A nanobody against a DNA alkylation repair protein

The surface in front of us is a largely helical face of a DNA alkylation repair protein, and lying across it is a nanobody of 117 residues. Every structure and outcome here reflects how a prediction model sees the interface, and none comes from the lab.

Here is the target: MKNTCFINNWDLVDCSAQHIVGAYLLTRNRDPIYRLARSKKIWERRISIMSTFYFIKRNEFDDTLNLSETLKQDPEDLIHKAVGWMLREIGNRNIATEETFLKIHYQDMPRTMLRYAIGKFPEDKRQAYLKGKI

And here is the starting nanobody: QVQLQESGGGLVQAGGSLRLSCKASGIIYGINMGTWYRQAPGKERELVALIITEDLRFTVDSVKGRFTISRDNVQNTVYLEMNNLKPEDTAVYYCNAFFVEVGRAYWGQGTQVTVSS

Backbone model:
Amino acid sequence: MKNTCFINNWDLVDCSAQHIVGAYLLTRNRDPIYRLARSKKIWERRISIMSTFYFIKRNEFDDTLNLSETLKQDPEDLIHKAVGWMLREIGNRNIATEETFLKIHYQDMPRTMLRYAIGKFPEDKRQAYLKGKI
Amino acid sequence: QVQLQESGGGLVQAGGSLRLSCKASGIIYGINMGTWYRQAPGKERELVALIITEDLRFTVDSVKGRFTISRDNVQNTVYLEMNNLKPEDTAVYYCNAFFVEVGRAYWGQGTQVTVSS
Repeated sequence: MKNTCFINNWDLVDCSAQHIVGAYLLTRNRDPIYRLARSKKIWERRISIMSTFYFIKRNEFDDTLNLSETLKQDPEDLIHKAVGWMLREIGNRNIATEETFLKIHYQDMPRTMLRYAIGKFPEDKRQAYLKGKI
Repeated sequence: QVQLQESGGGLVQAGGSLRLSCKASGIIYGINMGTWYRQAPGKERELVALIITEDLRFTVDSVKGRFTISRDNVQNTVYLEMNNLKPEDTAVYYCNAFFVEVGRAYWGQGTQVTVSS
């Protein structure tokens, strides 16, 4: 495993989540990231969802979707952004999978989370989601 | 200045045990993520173990069941308990500690572990 995660602040957390936690769990029991998602500590909850980026890059989306369903009720903006980002990354690889999740959940997702998740959609489609017309 | 100091290395016979310590100084915050790496001569540095919480600890397959990582944030120290040591565990062991409050990770200078047959 490369130690390329020398950058400061939250980029370091995201990089370590993906390249250490996610990489370690790729072929192992993933229950630990589900426990992190229920932590009272915001940085642990962010690690949980950001770890799944390693799996997304390998076209494994289920853990991201499961954690996103749990974390869509999270009160913190940093979690809304992380979840939205990971959903967008799913969509970058398989739009149908992302939209299946969004069509079920978009009306009760935090606005920032939804905005991040749909950021690559054409403008008319983005407005349809934002206005509840999907 | 934040410094990580490894200790507890040395020469040990195969089947023996060592406990490595990695103490952080020059910082008032606790360690959020602790990691042990090792590097044998002529080899790449490799991950050995990672701790985020007491319930979220990871070890690589080559040391599974023999090594345990732990953390004491009162002492600001990460530990690696190494049991049933084998000659292939011979390496320089490096500690890495990440602190959320600072947004940085720091490396220790390493401690030599030598396992003789």

Numbering runs sequentially along each chain, with no antibody scheme. At the outset, the nanobody's CDR2 loop covers the target from Ile20 to Leu36 and reaches Trp43 and Ile47. CDR1 meets target Ser16 and Trp43, while CDR3 meets Leu12, Val13 and Trp43. In the framework, Asp61 forms a salt bridge with target Arg28.

Each mutant is made from, and compared with, the best design so far, which we call the template. Substitutions are always in the nanobody, and the partners they touch are always the target's.

Mutant 1. We begin in CDR2, with leucine 56 to glutamine and phenylalanine 58 to serine. Leu56 rests on Pro32 and Leu36, and Phe58 on Val21, Tyr24 and Leu25. The status of this pair: predicted affinity greatly diminished versus the template. The model cannot place the mutant with confidence. Polar side chains probably make poor cover for such a greasy patch, though we cannot divide the blame.

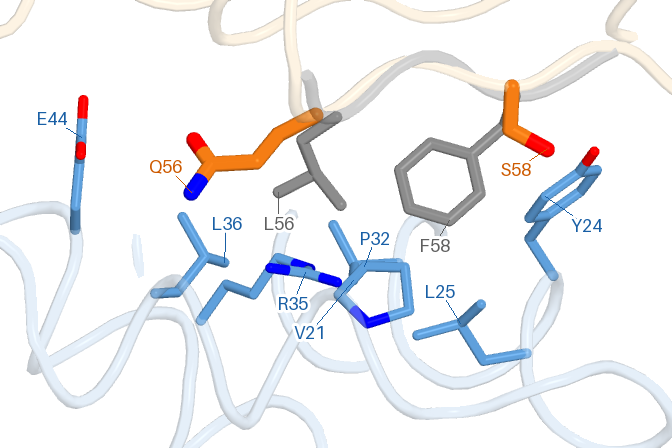
Leucine 56 to glutamine and phenylalanine 58 to serine, laid onto the template's pose near target Tyr24, Pro32 and Leu36, with old side chains gray, new ones orange and target residues blue. The close-ups each come from a single predicted structure, whose polar contacts are dashed; only those that persist from model to model count as bonds in the text.

Mutant 2. Next come asparagine 32 to tyrosine in CDR1 and phenylalanine 58 to leucine. Asn32 lies against Trp43, and Phe58 against Val21, Tyr24 and Leu25. The predicted outcome is a loss of affinity. Again no reliable pose emerges. Leucine is hydrophobic but may not replace a flat ring beside Tyr24, or the new tyrosine may be responsible.

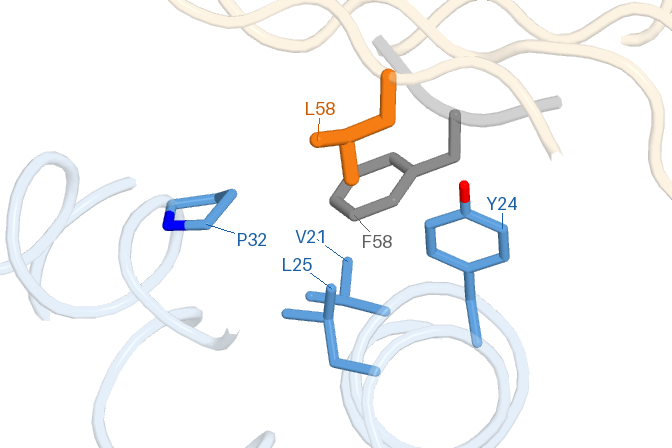
Phenylalanine 58 to leucine, with target Val21, Tyr24, Leu25 and Pro32.

Mutant 3. Now take leucine 56 to phenylalanine and, in CDR3, phenylalanine 98 to methionine. Leu56 touches Pro32 and Leu36, and Phe98 touches Leu12 and Val13. Set against the template, this mutant is predicted to be a much stronger binder, and we carry both substitutions forward. The pose shifts. Phe56 adds Val21 and Ile33 to its partners, Met98 lies on Leu12 and Trp43, and Asp55 gains a backbone hydrogen bond to Arg35. A broader ring and a flexible methionine may let the loops settle together, but neither is tested alone.

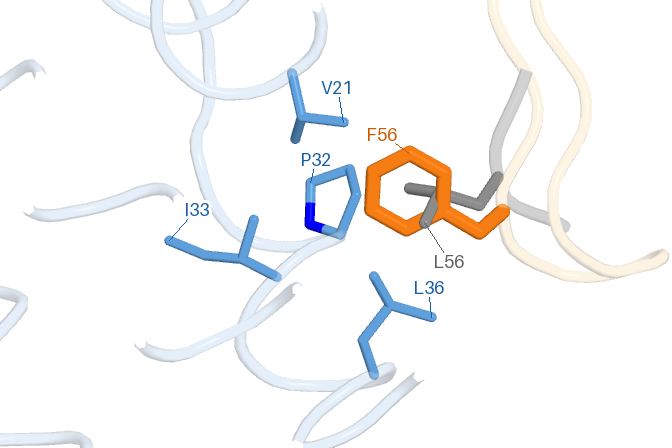
Leucine 56 to phenylalanine, with target Val21, Pro32, Ile33 and Leu36.

Mutant 4. Here we have aspartate 55 to histidine, phenylalanine 56 to serine, phenylalanine 58 to tryptophan and valine 100 to methionine. Asp55 bonds to Arg35, Phe56 fills its hydrophobic patch, Phe58 meets Tyr24, and Val100 touches Asn9, Val13 and Trp43. The status: computed affinity sharply diminished. His55 has no stable partner, Ser56 only grazes Leu36, and Asp61 loses its salt bridge. Trp58 keeps Tyr24, and Met100 meets Trp10 and Trp43. The uncovered patch at position 56 is a likely contributor.

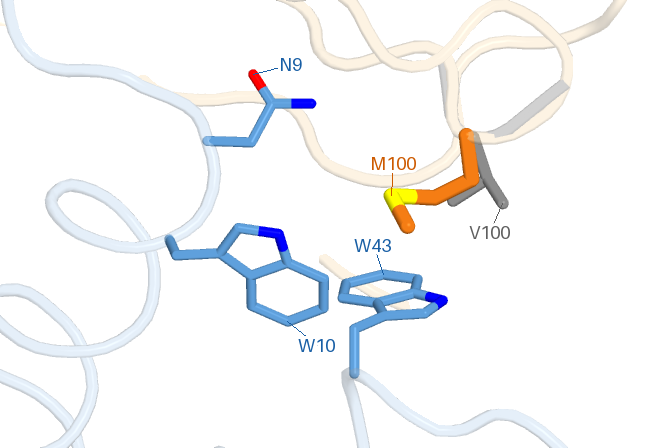
Valine 100 to methionine, with the template laid onto the new pose, near target Asn9, Trp10 and Trp43.

Mutant 5. This one combines asparagine 32 to arginine, leucine 50 to aspartate, glycine 103 to serine and arginine 104 to leucine. Asn32 touches Trp43, Leu50 touches Ile20, Gly103 has a backbone hydrogen bond to Asn9, and Arg104 brushes Leu12. The predicted outcome is a large loss of affinity. We have no trustworthy pose to read. Burying a charge against Ile20 could be costly, but that is only one candidate.

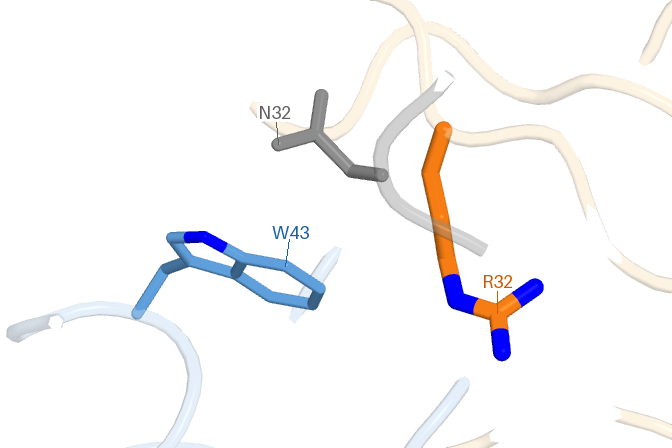
Asparagine 32 to arginine, laid onto the template's pose beside target Trp43.

Mutant 6. Consider asparagine 32 to phenylalanine alone, where Asn32 touches Trp43. This mutant is modelled as a roughly equivalent binder, and the template stays. The ring reaches Trp43, Glu44 and Ile47, but the pose shifts: Ile52 loses Leu36 and Trp43, and Met98 also leaves Trp43. What one residue gains, its neighbours seem to give up.

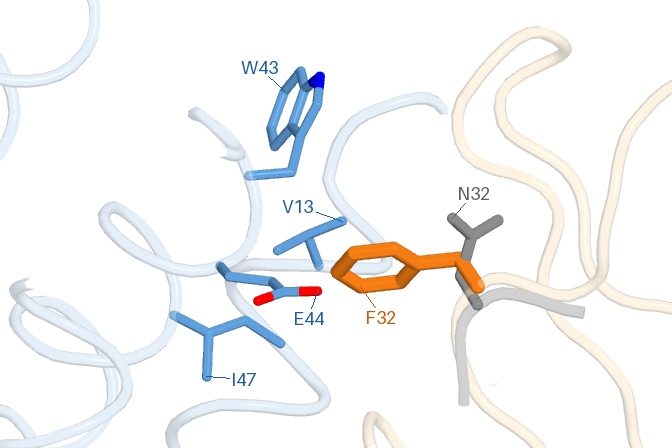
Asparagine 32 to phenylalanine, with target Trp43, Glu44 and Ile47.

Mutant 7. We pair leucine 50 to isoleucine with phenylalanine 56 to leucine. Leu50 sits on Ile20, and Phe56 on Val21, Pro32, Ile33 and Leu36. The status: predicted affinity about retained, so we keep the template. Ile50 adds Tyr24, Leu56 lies on Pro32, Arg35 and Leu36, and Asp55 loses its hydrogen bond. In this company, at least, position 56 seems to manage without a ring.

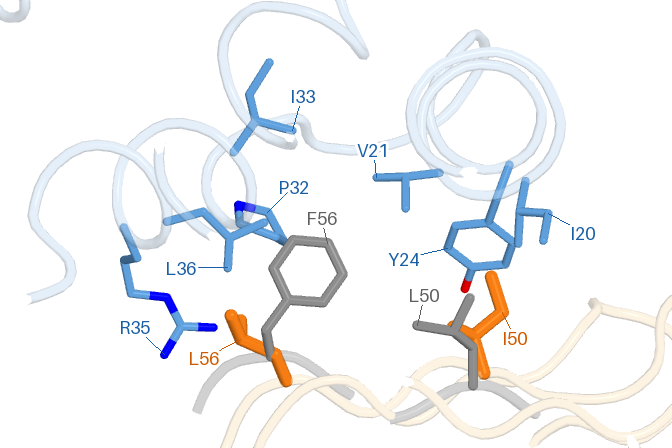
Leucine 50 to isoleucine and phenylalanine 56 to leucine, with target Ile20, Tyr24, Pro32 and Leu36.

Mutant 8. The substitutions are isoleucine 28 to proline, isoleucine 52 to leucine, phenylalanine 56 to leucine and methionine 98 to isoleucine. Ile28, in CDR1, has no lasting contact. Ile52 touches Leu36, Trp43, Glu44 and Ile47, Phe56 covers its patch, and Met98 spans Leu12 and Trp43. The prediction is a loss of affinity. Pro28 remains unengaged, Leu52 keeps Leu36 and Ile47, Leu56 only Pro32, and Ile98 only Leu12. Individually conservative changes may add up to thinner packing.

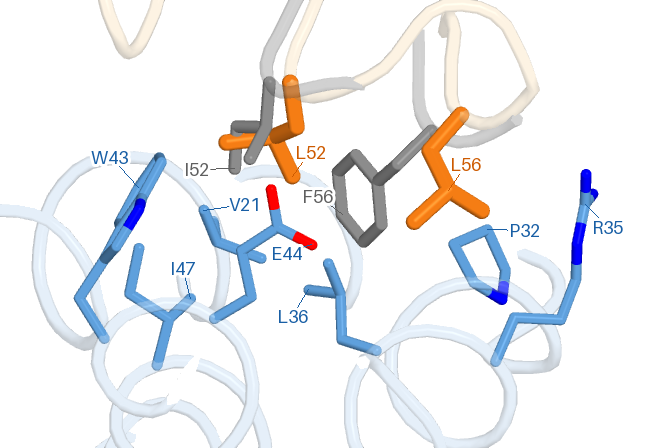
Isoleucine 52 to leucine and phenylalanine 56 to leucine, with target Pro32, Leu36, Trp43 and Ile47.

Mutant 9. Now methionine 33 to tyrosine, in CDR1, where Met33 rests on Ser16. Against the template, this mutant is predicted to be a far weaker binder. Tyr33 keeps Ser16 and adds Ile47, while Thr59 loses a backbone hydrogen bond to Tyr24. The contacts hardly explain so large a drop. Perhaps a rigid, hydroxyl-tipped ring fits badly where methionine can bend.

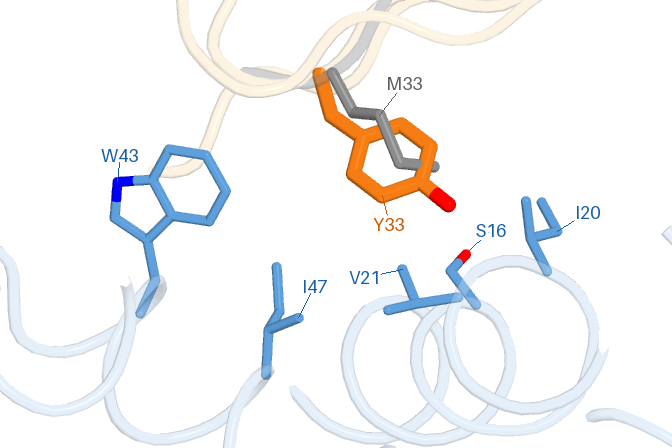
Methionine 33 to tyrosine, with target Ser16, Ile20 and Ile47.

Mutant 10. Next is leucine 50 to asparagine, at the CDR2 position facing Ile20. The status: predicted affinity improved, and this becomes our template. Asn50 still touches Ile20, Phe56 gains Leu25 and Phe58 gains Ile20, although Ile52 loses Leu36 and Ile47 and Thr59 loses its hydrogen bond. No new polar bond accounts for the gain. A slightly smaller, uncharged side chain may let the neighbouring rings sit closer.

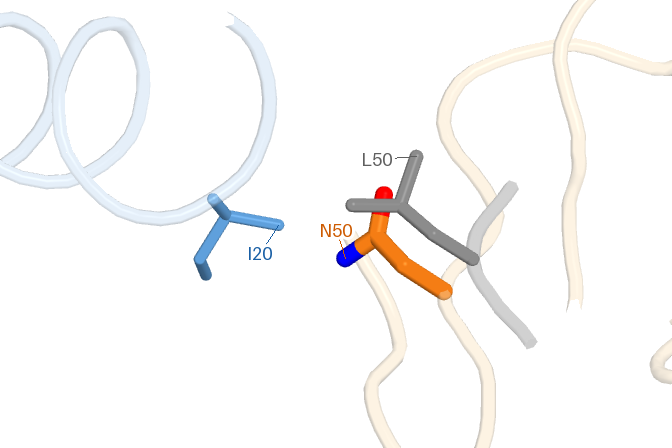
Leucine 50 to asparagine, beside target Ile20.

Mutant 11. We combine asparagine 32 to phenylalanine with aspartate 55 to tyrosine. Asn32 touches Trp43, and Asp55 has its backbone hydrogen bond to Arg35. The computed outcome is a large loss of affinity. Phe32 reaches Trp43, Glu44 and Ile47, and Tyr55 keeps the bond. But the pose shifts, Met98 leaves Trp43, and nanobody Arg71 approaches target Lys41. Repulsion between those positive charges may contribute.

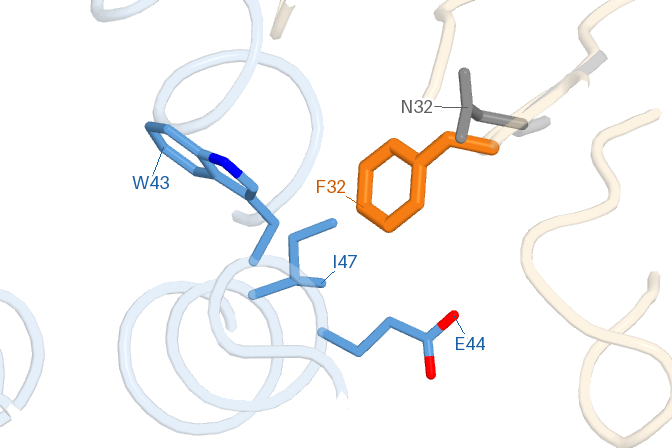
Asparagine 32 to phenylalanine, with target Trp43, Glu44 and Ile47.

Mutant 12. Here is aspartate 55 to tyrosine by itself, replacing the residue bonded to Arg35. This mutant is predicted to bind more weakly than the template. Tyr55 lies against Arg35 and Leu36 without the hydrogen bond. Since mutant 7 tolerates losing that bond, the cost may instead come from putting a bulky neutral ring in place of a small acid near an arginine.

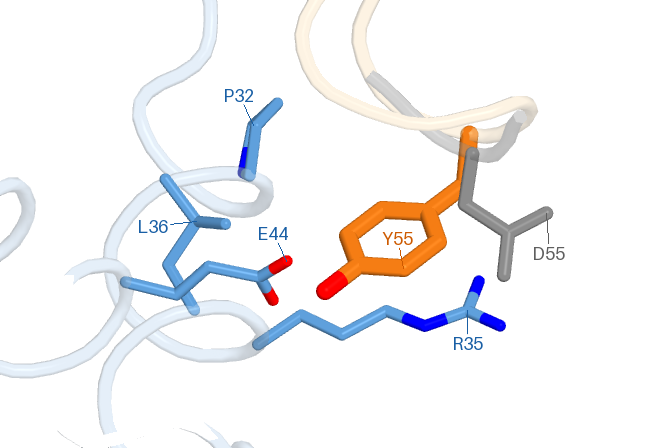
Aspartate 55 to tyrosine, with target Arg35 and Leu36.

Mutant 13. Take phenylalanine 56 to tyrosine, phenylalanine 58 to leucine, glycine 103 to leucine and arginine 104 to tyrosine. Phe56 covers Val21, Leu25, Pro32 and Leu36, and Phe58 covers Ile20 and Tyr24. Gly103 skims Asn9 and Leu12, and Arg104 skims Leu12. The status: modelled affinity greatly diminished. The model finds no convincing placement. Disturbing both CDR2 rings is a plausible cause, though the CDR3 changes cannot be excluded.

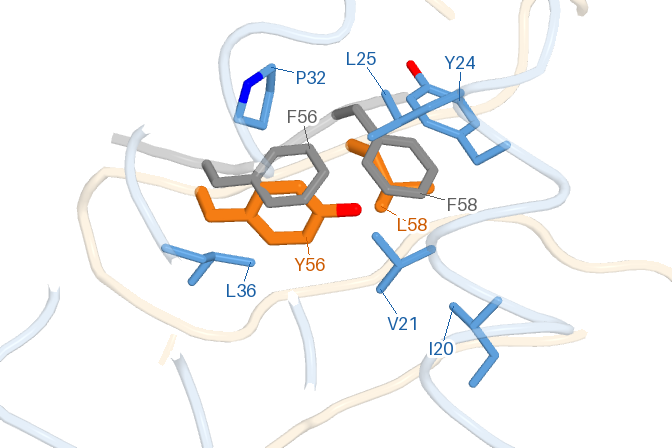
Phenylalanine 56 to tyrosine and phenylalanine 58 to leucine, with target Ile20, Val21, Tyr24 and Pro32.

Mutant 14. Now isoleucine 52 to leucine joins aspartate 55 to tyrosine. Ile52 touches Trp43, and Asp55 bonds to Arg35. The predicted outcome is a loss of affinity. Leu52 spreads over Leu36, Trp43 and Ile47, Tyr55 leans on Arg35, and Phe56 lets go of Leu36. This resembles Tyr55 alone, so the leucine apparently offers no rescue.

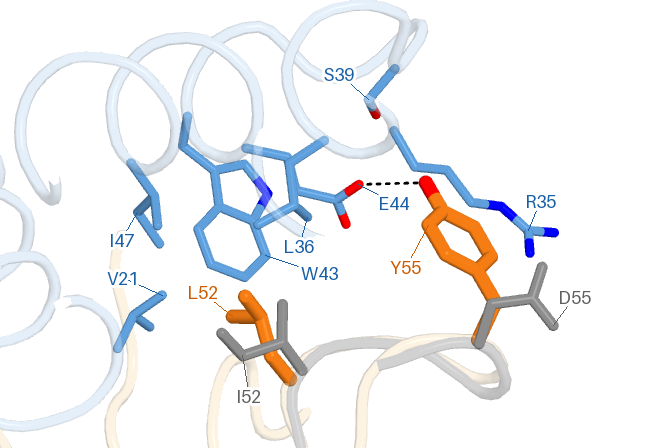
Isoleucine 52 to leucine and aspartate 55 to tyrosine, with target Arg35, Leu36, Trp43 and Ile47.

Mutant 15. We turn to arginine 104 to valine, in CDR3, where Arg104 only brushes Leu12. This mutant is predicted to be an essentially equivalent binder, and the template stays. Val104 touches Leu12 just as lightly, while Phe56 picks up Tyr24. The position seems too peripheral for its charge to matter much.

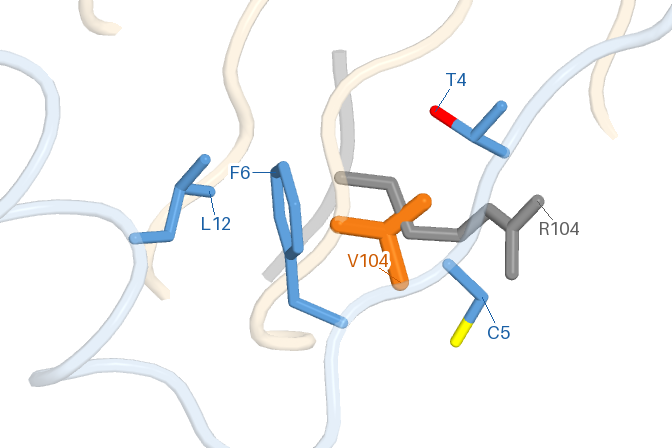
Arginine 104 to valine, with target Phe6 and Leu12.

Mutant 16. This set is threonine 53 to valine, aspartate 55 to glutamate, phenylalanine 58 to valine and arginine 104 to histidine. Thr53 grazes Leu36 and Glu44, Asp55 bonds to Arg35, Phe58 covers Ile20 and Tyr24, and Arg104 brushes Leu12. The status: predicted affinity sharply diminished. Val53 only skims Glu44, and Glu55 and His104 have no stable partners. Val58 keeps the ring's partners but presumably covers less of them, which may be part of the cost.

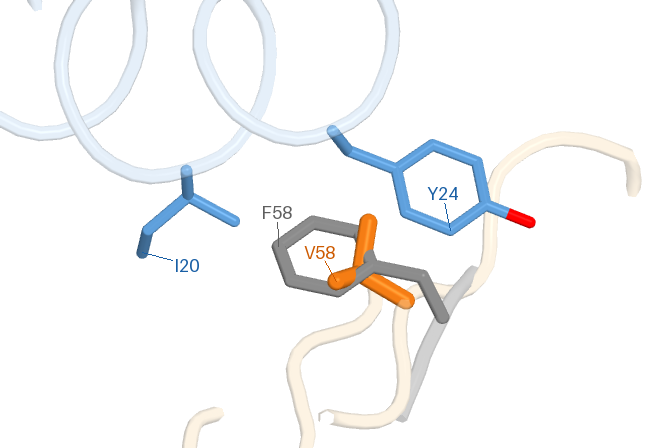
Phenylalanine 58 to valine, with the template laid onto the new pose, near target Ile20 and Tyr24.

Mutant 17. Here we have asparagine 32 to phenylalanine, isoleucine 52 to leucine, threonine 59 to aspartate and glycine 103 to arginine. Asn32 and Ile52 touch Trp43, Thr59 grazes Tyr24, and Gly103 skims Asn9 and Leu12. The predicted outcome is a gain of affinity, and we carry the whole set forward. Phe32 covers Trp43, Glu44 and Ile47, Leu52 takes Leu36 and Ile47, and Arg103 lies on Trp43, which Met98 leaves. Asp59 stays marginal, while the nanobody's own Glu44 gains a salt bridge to target Lys2. Phenylalanine and arginine both suit a tryptophan ring, so they may cooperate, but no single substitution can claim the gain.

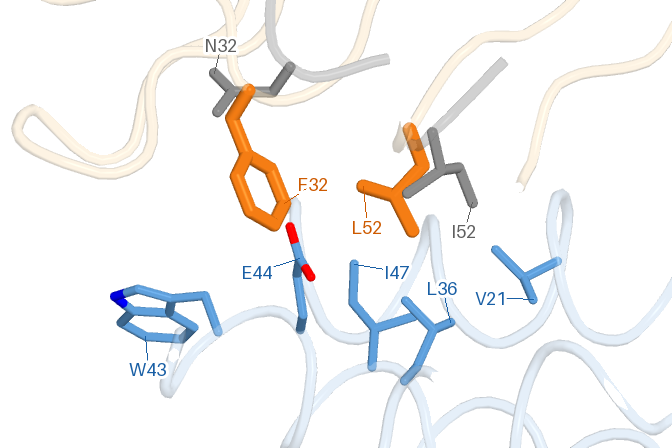
Asparagine 32 to phenylalanine and isoleucine 52 to leucine, with target Leu36, Trp43, Glu44 and Ile47.

Mutant 18. Consider aspartate 55 to tyrosine, phenylalanine 58 to glutamate, methionine 98 to alanine and valine 100 to glutamate. Asp55 now only grazes Arg35. Phe58 covers Ile20 and Tyr24, Met98 covers Phe6, Leu12 and Val13, and Val100 meets Trp43. This mutant is predicted to be a much weaker binder than the template. No dependable pose remains. Setting acids against hydrophobic surfaces while trimming Met98 probably removes too much packing.

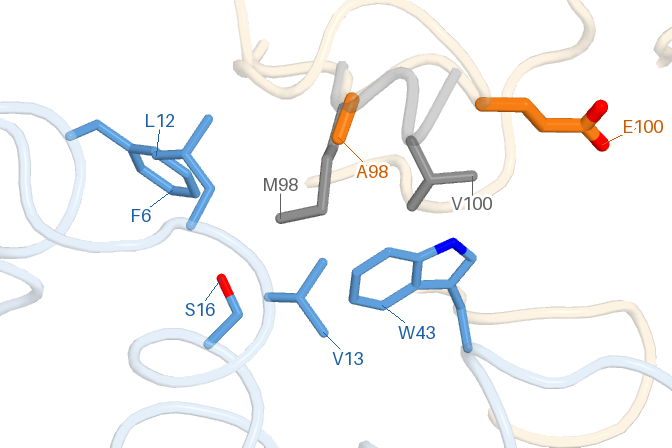
Methionine 98 to alanine and valine 100 to glutamate, laid onto the template's pose near target Phe6, Leu12, Val13 and Trp43.

That leaves mutant 17 as our best design, with a confidently modelled interface and predicted binding far stronger than at the start. It carries Phe32, Asn50, Leu52, Phe56, Asp59, Met98 and Arg103.

Here is its sequence: QVQLQESGGGLVQAGGSLRLSCKASGIIYGIFMGTWYRQAPGKERELVANILTEDFRFDVDSVKGRFTISRDNVQNTVYLEMNNLKPEDTAVYYCNAMFVEVRRAYWGQGTQVTVSS

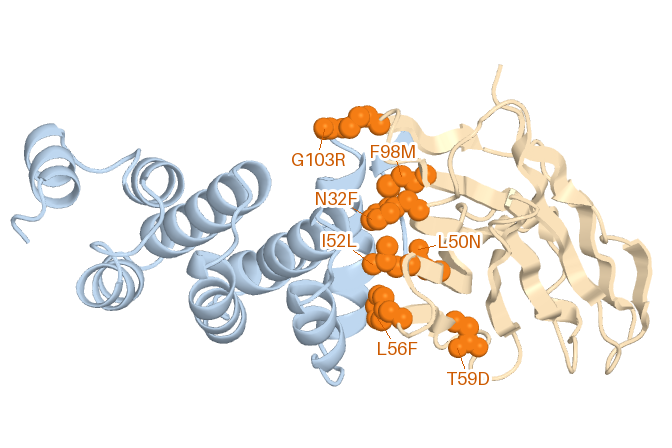
The final complex, with the target pale blue, the nanobody pale orange and the side chains that differ from the start as orange spheres.

So what does this target want? The predictions favor broad hydrophobic cover. Over target Ile20, Val21, Tyr24, Leu25 and Pro32, they favor phenylalanines at nanobody positions 56 and 58, with a compact, neutral asparagine at 50. Leucine can serve at 56, whereas every mutant that replaces Phe58 falls back, although always alongside other changes.

Around target Leu36, Trp43 and Ile47, they favor the combination of Phe32, Leu52, Val100 and Arg103. Flexible methionines suit position 98, over target Phe6, Leu12 and Val13, and position 33, over target Ser16. At the rim, the favored design keeps Asp55 near target Arg35, and its framework Glu44 and Asp61 pair with target Lys2 and Arg28.

The predictions argue against tyrosine at nanobody positions 33 and 55 and, less directly, against polar or charged side chains at 56 and 58. They also warn us that a residue touching more of the target need not make a better design, because its neighbours may lose their hold.